# Substitutions in an antibody Fv against a putative Klebsiella quinol monooxygenase

The target was a putative quinol monooxygenase from Klebsiella.

Target sequence: MNINIVVFIYPEESFFDEMIFLFKKLKHQTDKEDGCLQFDVYLHEEKFILIEKWENQQSIDTHMSKDYTQNFIGDTKPHIIKTEVYRLKGL

Starting Fv, numbered sequentially along each chain: VH: EVQLVESGGGLVQPGGSLRLSCAASGFTFGVYFDHWVRQAPGKGLEWVAEFDAHDGTAYYADSVKGRFTISADTSKNTAYLQMNSLRAEDTAVYYCARQVFYIPPNTNDWDSFYWGQGTLVTVSS VL: DIQMTQSPSSLSASVGDRVTITCRASQSIYYNLAWYQQKPGKAPKLLIYSADNLKSGVPSRFSGSRSGTDFTLTISSLQPEDFATYYCQQLKSKPFTFGQGTKVEIK

In silico complex, binder last:
């Protein structure tokens, strides 16, 4: 079944503009993945909000194995204050 | 099922060398960082070194810098800790640990640390 | 280097008690803190990651919190199997230092 995930990412203020650039790049690459049904990135105040939908767990596992995903995580981790991840249950 | 198994511990004289291995299995995804952490008998945990699997860089605690070298054989999914110029204060149980950024099925987890069982290194005359 | 000052060094409590263990970071580490449980002769086990996230499979009586550079591990109702030594570790900056540990003894 489809998997719905929301992610909240709170970067350092000084890194906010760079984070916008990095998210646009990640979205462009992620949208091309076969199992990616939705990968949208939004801003709200001091945080980014990712709305994700994946075909199955294998699609998520594949995404997490991509070089560009690994590069994104490595480049951004030192500048992130807090991350929250929720796997959502549909009603 | 994920597993880390350390090996290569033993008794060695001061000034000697020893190579520890950390064989990983069951890890198929995610960004990961391999750590070595040691615990002297009756003492707390001490971070020793990290290997960043993404870019191949290594980092060391000051207490071991210049004497210990971390490396990996990705084809065997095995990390190594080469310990040279060993001292009595290096006596400890050495753990390998893998930090994985991965969202497993049916959980909200996104950051995990997996530990091996440890291998004892004794540096004594 | 970031120093982690953990307190107390040891404590003794009864089954059912609320237990709190604290770590103070010498500088800001954001939420980059993990809590571990270690029983004698065993490897450490992750309880809490990113300061306040309970690892799957860990009993809900364990919780973590942050206030600035002060971090707290709470056991809401101590159980006999909670006899162990607890460590915090900062994961913000290398070297990734641990607190000195808190030994919890149950009477």
């Amino acid at each position: 079944m489809n998997i719905n995930i929301v992610v909240f990412i709170y970067p350092e203020e000084s890194f906010f503009d760079e984070m916008i650039f990095l998210f646009k790049k990640l979205k462009h690459q992620t949208d091309k993945e076969d199992g990616c049904l939705q990968f949208d990135v939004y801003l709200h105040e001091e945080k980014f909000i990712l709305i994700e939908k994946w075909e199955n767990q294998q699609s998520i596992d594949t995404h997490m194995s991509k070089d560009y995903t690994q590069n994104f995580i490595g480049d951004t981790k030192p500048h992130i204050i807090k991350t929250e991840v929720y796997r959502l249950k549909g009603l | 099922e994920v597993q880390l198994v350390e090996s290569g511990g033993g008794l060695v004289q001061p000034g000697g060398s020893l190579r520890l291995s950390c064989a990983a299995s069951g890890f198929t995804f995610g960004v990961y960082f391999d750590h070595w952490v040691r615990q002297a008998p009756g003492k707390g945990l001490e971070w020793v070194a990290e290997f960043d699997a993404h870019d191949g860089t290594a980092y060391y605690a000051d207490s071991v810098k210049g004497r210990f070298t971390i490396s990996a054989d990705t084809s065997k999914n095995t990390a190594y800790l080469q310990m040279n110029s060993l001292r009595a204060e290096d006596t400890a149980v050495y753990y390998c640990a893998r930090q994985v950024f991965y969202i497993p099925p049916n959980t909200n987890d996104w950051d995990s640390f997996y530990w091996g069982q440890g291998t004892l290194v004794t540096v004594s005359s | 280097d970031i120093q982690m000052t953990q307190s107390p060094s040891s404590l003794s409590a009864s089954v059912g008690d609320r237990v709190t263990i604290t770590c103070r970071a010498s500088q800001s580490i954001y939420y980059n803190l993990a809590w571990y449980q270690q029983k004698p002769g065993k490897a450490p086990k992750l309880l809490i990651y990113s300061a306040d996230n309970l690892k799957s499979g860990v009993p809900s009586r364990f919780s973590g919190s942050r206030s600035g550079t002060d971090f707290t591990l709470t056991i809401s109702s101590l159980q006999p199997e909670d006899f162990a030594t607890y460590y915090c570790q900062q994961l913000k900056s290398k070297p990734f230092t641990f607190g000195q540990g808190t030994k919890v003894e149950i009477k």

All structures and binding effects were computed rather than measured.

## 1. Heavy Val31Met, light Tyr30Arg and light Tyr31Glu

Heavy Val31 (CDR-H1) packed against target Gln70 and Ile73. In CDR-L1, light Tyr30 hydrogen-bonded to target Glu12 and contacted Ile81, while light Tyr31 paired backbones with target Ile81 and lay against Ile81 and Lys82.

The mutant was predicted to engage the target far less tightly than the template, the starting Fv. It could not be placed reliably. Replacing two aromatic rings with charges may have been costly, but the substitutions could not be separated.

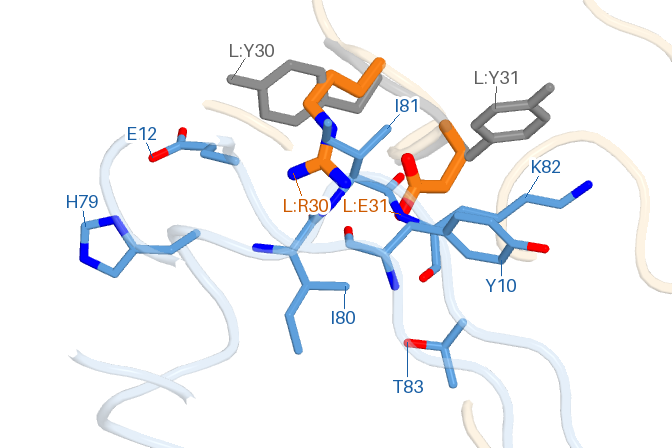
Light Tyr30Arg and Tyr31Glu overlaid on the template's pose near target Glu12, Ile81 and Lys82, with old side chains gray, new ones orange and target residues blue. These views use one predicted model apiece and draw its polar contacts as dashes; the description keeps to bonds found in a majority of the models.

## 2. Heavy Phe101Glu

Heavy Phe101 (CDR-H3) rested against target Lys77. The modelled hold on the target became much looser, and no dependable pose emerged. Although glutamate could pair with lysine, this position probably needed nonpolar contact with the lysine's hydrocarbon stem.

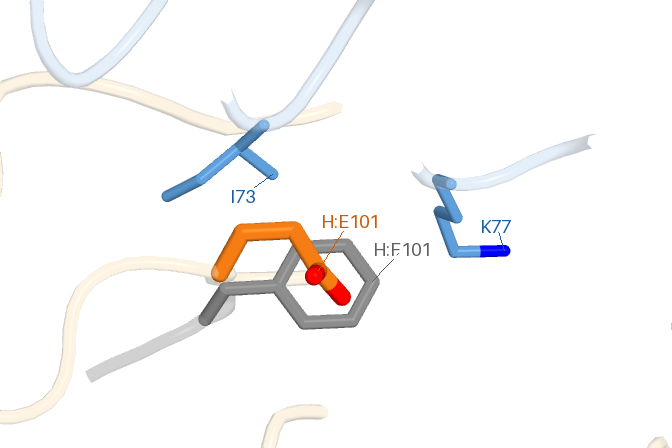
Heavy Phe101Glu overlaid on the template's pose beside target Ile73 and Lys77.

## 3. Light Asn53Thr

Light Asn53 (CDR-L2) had no persistent target contact. Carrying threonine, the binder formed a far weaker predicted interaction than the template, with an uncertain pose. The contacts did not explain this loss.

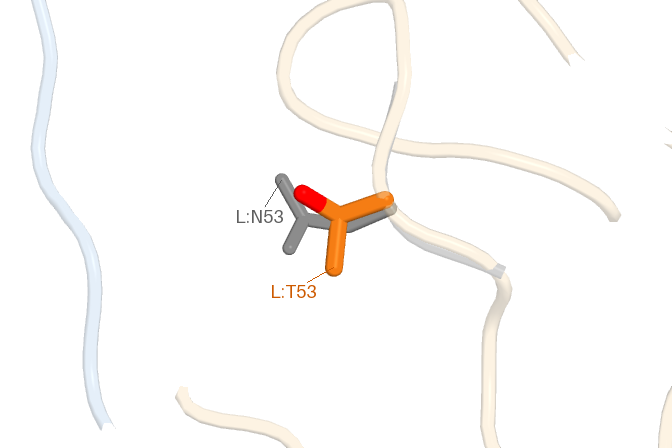
Light Asn53Thr overlaid on the template's pose, with no target residue close enough to draw.

## 4. Light Tyr31Gly

Light Tyr31 lay along the target strand at Ile81 and Lys82. The glycine mutant was predicted to bind much less tightly than the template, and its placement was unreliable. Glycine can still form backbone hydrogen bonds, so lost ring packing or added flexibility was the likely cause.

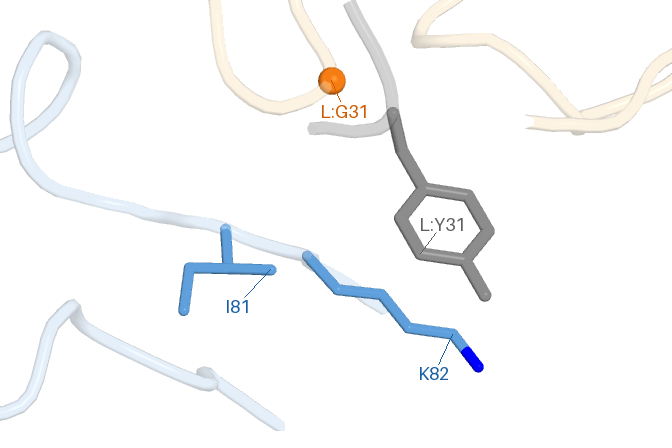
Light Tyr31Gly with target Ile81 and Lys82.

## 5. Heavy Pro105Asn

Heavy Pro105 (CDR-H3) packed against target Gln57. With asparagine, the computed hold was far looser and no credible pose was found. Asparagine may have fitted this helix contact poorly, although one substitution could not show that proline was required.

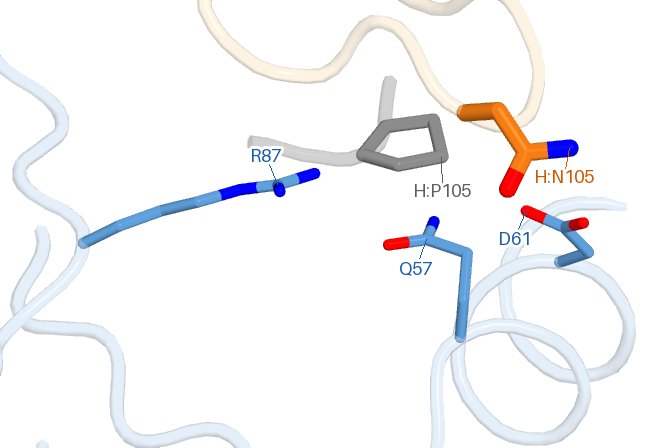
Heavy Pro105Asn with target Gln57, Asp61 and Arg87.

## 6. Light Tyr31Gln

This substitution placed a flexible polar side chain where light Tyr31 covered target Ile81 and Lys82. The predicted interaction was much weaker than the template's, again without a reliable pose. Together with the glycine mutant, this suggested that the strand contact needed a broad ring, rather than just any side chain.

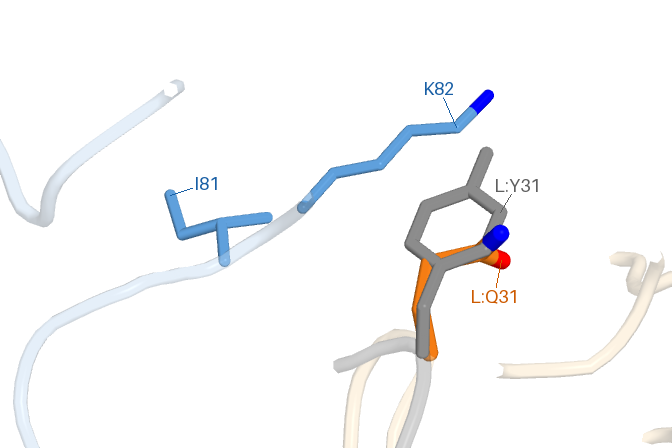
Light Tyr31Gln overlaid on the template's pose beside target Ile81 and Lys82.

## 7. Heavy Asp55Lys

Heavy Asp55 (CDR-H2) made no lasting target contact. The binder bearing lysine was predicted to engage the target far more tightly and became the template.

Heavy Lys55 also lacked a stable partner, so direct contacts did not explain the gain. Charge reversal may have suited the target helix facing this loop, which carries Asp67 and Asp75.

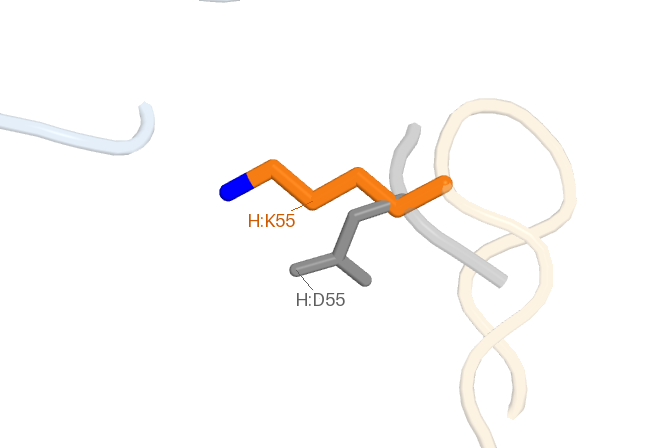
Heavy Asp55Lys, with no target residue close enough to draw.

## 8. Light Tyr31Phe, Leu91Ile and Lys92Tyr

Light Tyr31 held the target strand at Ile81 and Lys82. In CDR-L3, light Leu91 grazed target Lys77, and light Lys92 hydrogen-bonded to the backbone of target Pro78. The modelled hold loosened, and the template was retained.

Light Phe31 preserved the tyrosine's contacts, consistent with a preference for a ring. Light Ile91 remained marginal, while light Tyr92 kept the hydrogen bond and added packing on target Pro78. These contacts did not account for the decline.

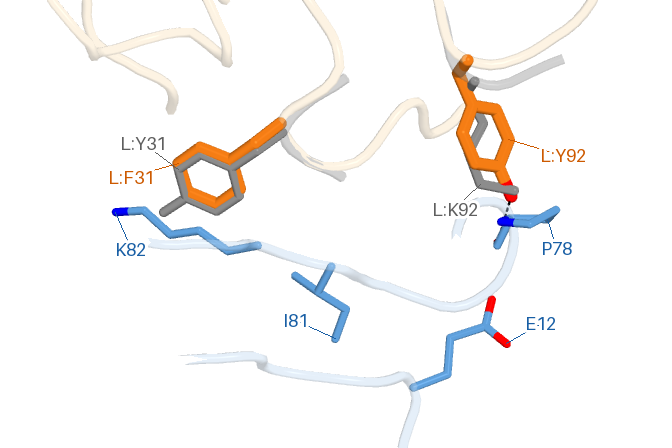
Light Tyr31Phe and Lys92Tyr with target Pro78, Ile81 and Lys82.

## 9. Heavy Gly30Asp, Asn106His and Thr107Asn

Heavy Gly30 (CDR-H1) brushed target Met64 and Gln70, while heavy Asn106 and Thr107 (CDR-H3) lightly touched target Arg87. The mutant's predicted interaction was far weaker than the template's.

Heavy Asp30 only grazed target Ser65, heavy His106 had no regular contact, and heavy Asn107 remained marginal at target Arg87. Heavy Phe101 also lost its packing on target Lys77. Altered loop shapes, or added negative charge near an acidic helix, may have contributed.

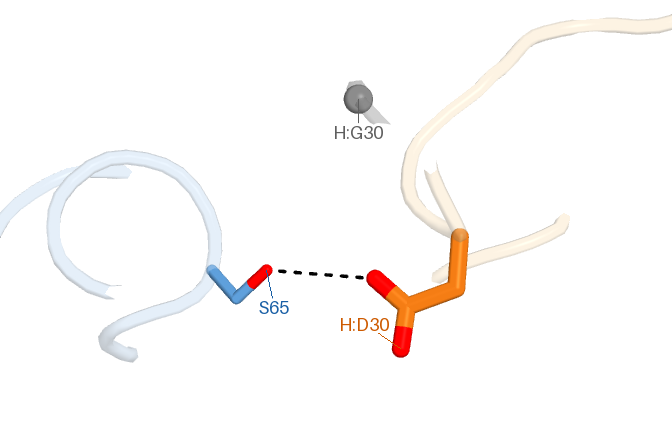
Heavy Gly30Asp near target Ser65, with the template overlaid on the mutant's pose.

## 10. Light Tyr30Met

Light Tyr30 hydrogen-bonded to target Glu12 and packed against Ile81. The methionine mutant was predicted to bind less tightly than the template.

Light Met30 contacted both residues but lacked the hydrogen bond. Elsewhere, heavy Gly30 gained a backbone hydrogen bond to target Gln70, heavy Phe33 reached target Lys77, and heavy Phe101 reached target Ile73. These gains apparently failed to offset the missing hydroxyl and ring.

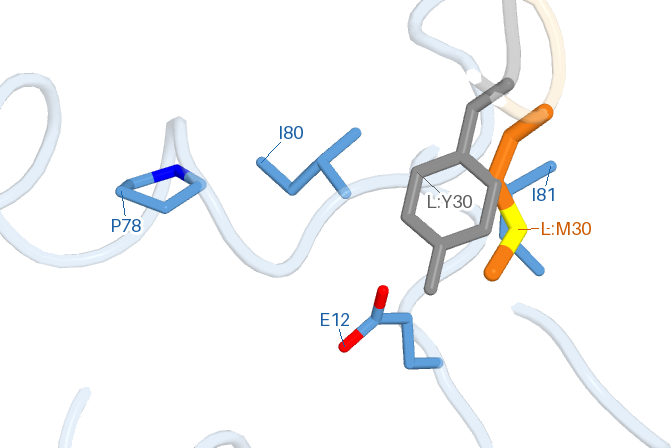
Light Tyr30Met with target Glu12, Pro78, Ile80 and Ile81.

## 11. Heavy Phe29Trp, Gln99Val and Ile103Gly

Heavy Phe29 (CDR-H1) packed against target Asp61. In CDR-H3, heavy Gln99 skimmed target Lys77, while heavy Ile103 covered target Ile5 and Val85 and hydrogen-bonded through its backbone to Gln57. The computed hold became much looser.

Heavy Trp29 scarcely reached target Asp61, and heavy Val99 and Gly103 had no sustained contacts. New packing of heavy Tyr102 on target Met64 and heavy Trp110 on target Glu84 did not compensate. Uncovering the hydrophobic patch at target Ile5 and Val85 was a plausible cause, though it was not tested alone.

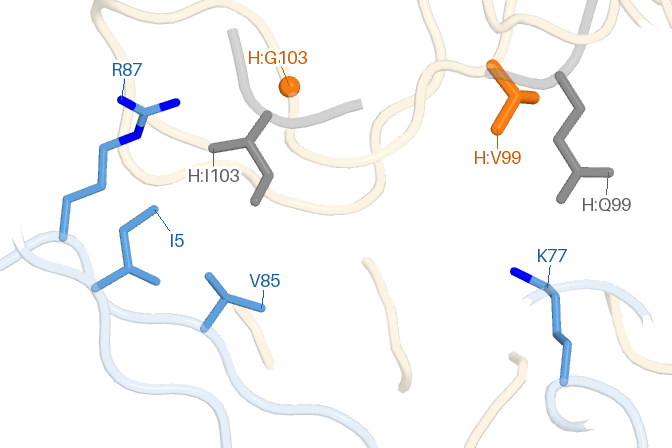
Heavy Ile103Gly and Gln99Val with target Ile5, Lys77, Val85 and Arg87.

## 12. Heavy Pro105Glu

Heavy Pro105 again started against target Gln57. With glutamate, the predicted interaction roughly matched that of the template, which was kept.

Heavy Glu105 retained the packing and added a backbone hydrogen bond to target Arg87. Proline was therefore dispensable here. The longer glutamate may have fitted better than asparagine, although the two were tested on different templates.

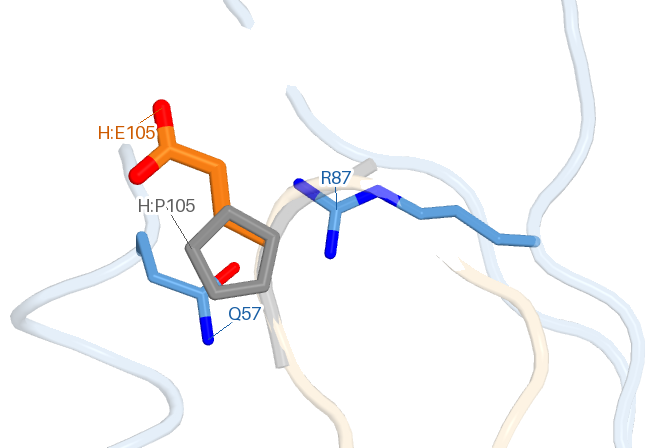
Heavy Pro105Glu with target Gln57 and Arg87.

## 13. Heavy Asp52Phe

Heavy Asp52 (CDR-H2) had no consistent target contact. The phenylalanine mutant was predicted to engage the target more tightly and became the template.

The ring packed against target Gly74, where the absence of a side chain leaves room on the helix. Heavy Gly30 gained a backbone hydrogen bond to target Gln70 and heavy Phe33 contacted target Lys77, while light Asp52 lost its salt bridge to target Lys82. Both added packing and removal of another CDR-H2 negative charge could have helped.

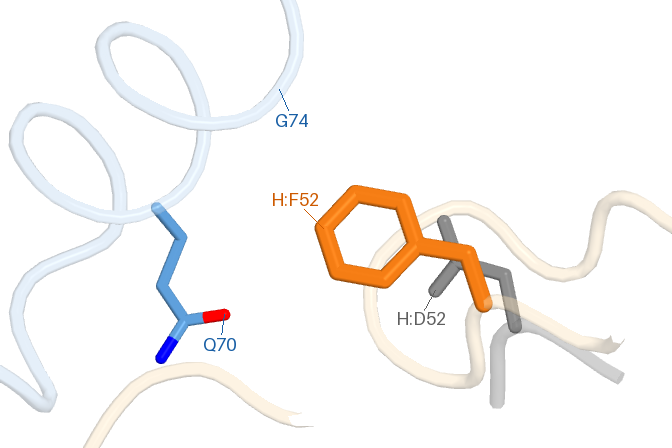
Heavy Asp52Phe with target Gln70 and Gly74.

## 14. Heavy Tyr32Lys, heavy Tyr102Gly and light Lys94His

Heavy Tyr102 (CDR-H3) hydrogen-bonded to target Gln57 and Asp61 and packed against the latter. Neither heavy Tyr32 (CDR-H1) nor light Lys94 (CDR-L3) regularly touched the target. The modelled hold tightened, and all three substitutions were carried forward.

Heavy Gly102 only brushed target Met64, and the other new residues made no steady contacts. Heavy Phe33 gained packing on target Ile73, and heavy Asn108 hydrogen-bonded to the backbone of target Val85. Heavy Phe29, Gly30 and Pro104 lost, respectively, packing on target Asp61 and backbone hydrogen bonds to Gln70 and Arg87. The loops may have settled more favorably, but no single substitution could be credited.

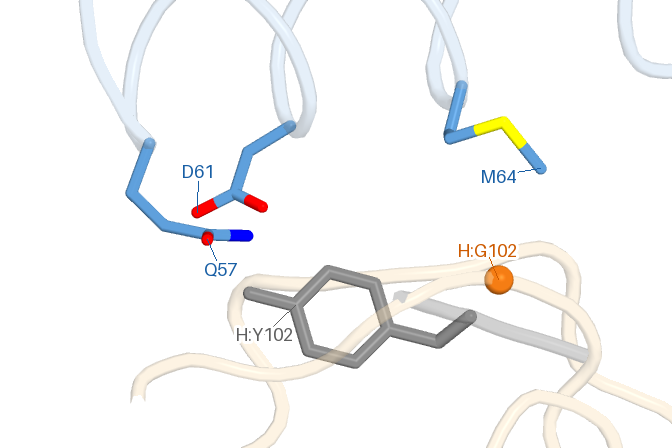
Heavy Tyr102Gly with target Gln57, Asp61 and Met64.

## 15. Heavy Ile103Arg, heavy Trp110Tyr and light Tyr31Asp

In CDR-H3, heavy Ile103 covered target Ile5 and Val85, and heavy Trp110 covered target Thr83 and Val85. Light Tyr31 paired with the target strand at Ile81. The mutant's predicted interaction was far weaker than the template's.

Heavy Arg103 formed a salt bridge with target Glu52 and packed on Ile5 and Ile60, but left Val85. Heavy Tyr110 kept its packing and hydrogen-bonded to the target Thr83 backbone. Light Asp31 lost the strand pairing, and heavy Asn108 its bond to target Val85. The earlier losses at light position 31 implicated that substitution, although burying arginine may also have been costly.

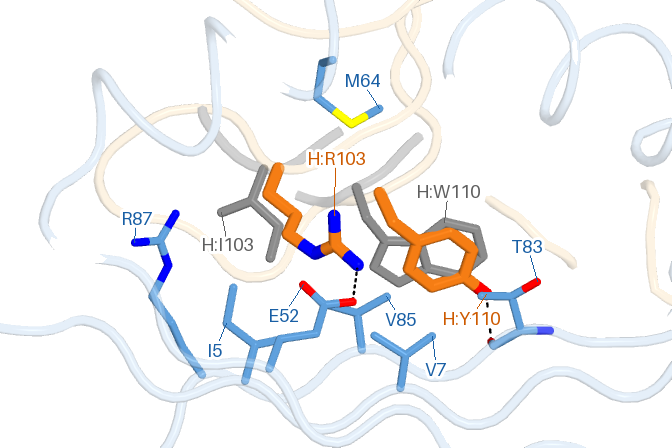
Heavy Ile103Arg and Trp110Tyr with target Ile5, Glu52, Thr83 and Val85.

## 16. Heavy Gly30Tyr, Lys55Arg and Phe101Val

In this template, heavy Gly30 grazed target Met64 and Gln70, heavy Lys55 formed a salt bridge with target Asp75, and heavy Phe101 packed against target Ile73 and Lys77. The mutant was predicted to bind less tightly.

Heavy Arg55 kept the salt bridge and added hydrogen bonds to target Asn71, while heavy Tyr30 made only glancing contacts. Heavy Val101 no longer reached target Lys77, heavy Phe33 left target Ile73, and heavy Asn108 lost its bond to target Val85. Reduced packing on the helix may have outweighed the polar gains.

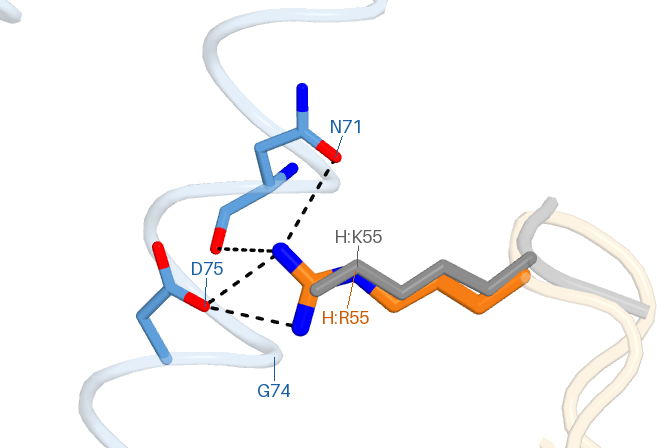
Heavy Lys55Arg with target Asn71, Gly74 and Asp75.

## 17. Heavy Phe101Leu, Ile103Leu and Pro104Val

Heavy Phe101 contacted target Ile73 and Lys77, heavy Ile103 covered target Ile5 and Val85, and heavy Pro104 skimmed target Gln57 and Arg87. The computed hold was essentially unchanged, and the template stood.

Heavy Leu101 retained target Lys77 but not Ile73, and heavy Leu103 packed on target Ile5 and Arg87. Heavy Val104 and Thr107 gained backbone hydrogen bonds to target Arg87, and heavy Phe29 regained packing on target Asp61, while heavy Asn108 lost its bond to target Val85. Gains and losses apparently balanced when the side chains stayed hydrophobic.

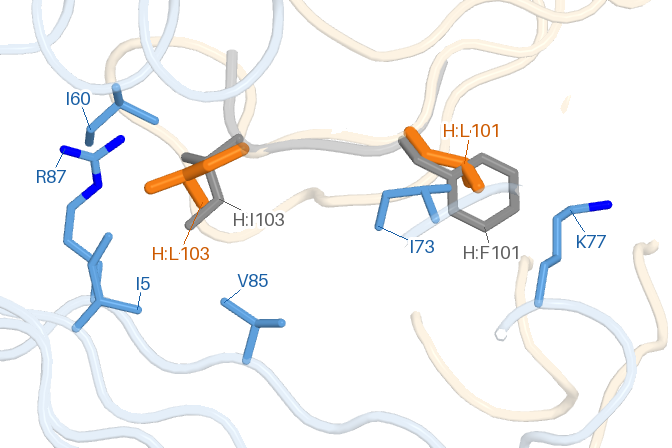
Heavy Ile103Leu and Phe101Leu with target Ile5, Ile73, Lys77, Val85 and Arg87.

## Final design and target preferences

The best design was mutant 14, carrying heavy Tyr32Lys, Asp52Phe, Asp55Lys and Tyr102Gly with light Lys94His. It had a confidently modelled interface and was predicted to bind far more tightly than the starting Fv.

Final sequence: VH: EVQLVESGGGLVQPGGSLRLSCAASGFTFGVKFDHWVRQAPGKGLEWVAEFFAHKGTAYYADSVKGRFTISADTSKNTAYLQMNSLRAEDTAVYYCARQVFGIPPNTNDWDSFYWGQGTLVTVSS VL: DIQMTQSPSSLSASVGDRVTITCRASQSIYYNLAWYQQKPGKAPKLLIYSADNLKSGVPSRFSGSRSGTDFTLTISSLQPEDFATYYCQQLKSHPFTFGQGTKVEIK

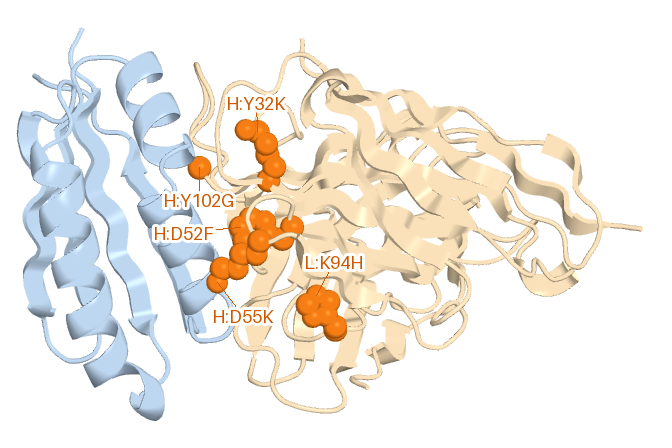
The final complex, with the target pale blue, the binder pale orange and side chains differing from the start as orange spheres.

Along the target helix spanning Asp67 to Lys77, the predictions favored lysine at heavy 55, facing target Asp75, and phenylalanine over aspartate at heavy 52, although that ring's Gly74 contact did not persist. Heavy Val31, Phe33 and Phe101 supplied nonpolar packing around target Ile73, and heavy His54 hydrogen-bonded to target Asn71.

On the target strands, they favored hydrophobic cover of Ile5, Thr83 and Val85 by heavy Ile103 and Trp110, with leucine tolerated in combination at heavy 101 and 103. They also favored an aromatic ring at light 31, with its backbone paired to target Ile81, and tyrosine at light 30 to hydrogen-bond to target Glu12.

The predictions disfavored acidic residues at heavy 52, 55 and 101, small or polar nonaromatic residues at light 31, asparagine at heavy 105 and threonine at light 53. Extra hydrogen bonds or salt bridges did not rescue mutants that gave up the main packing contacts.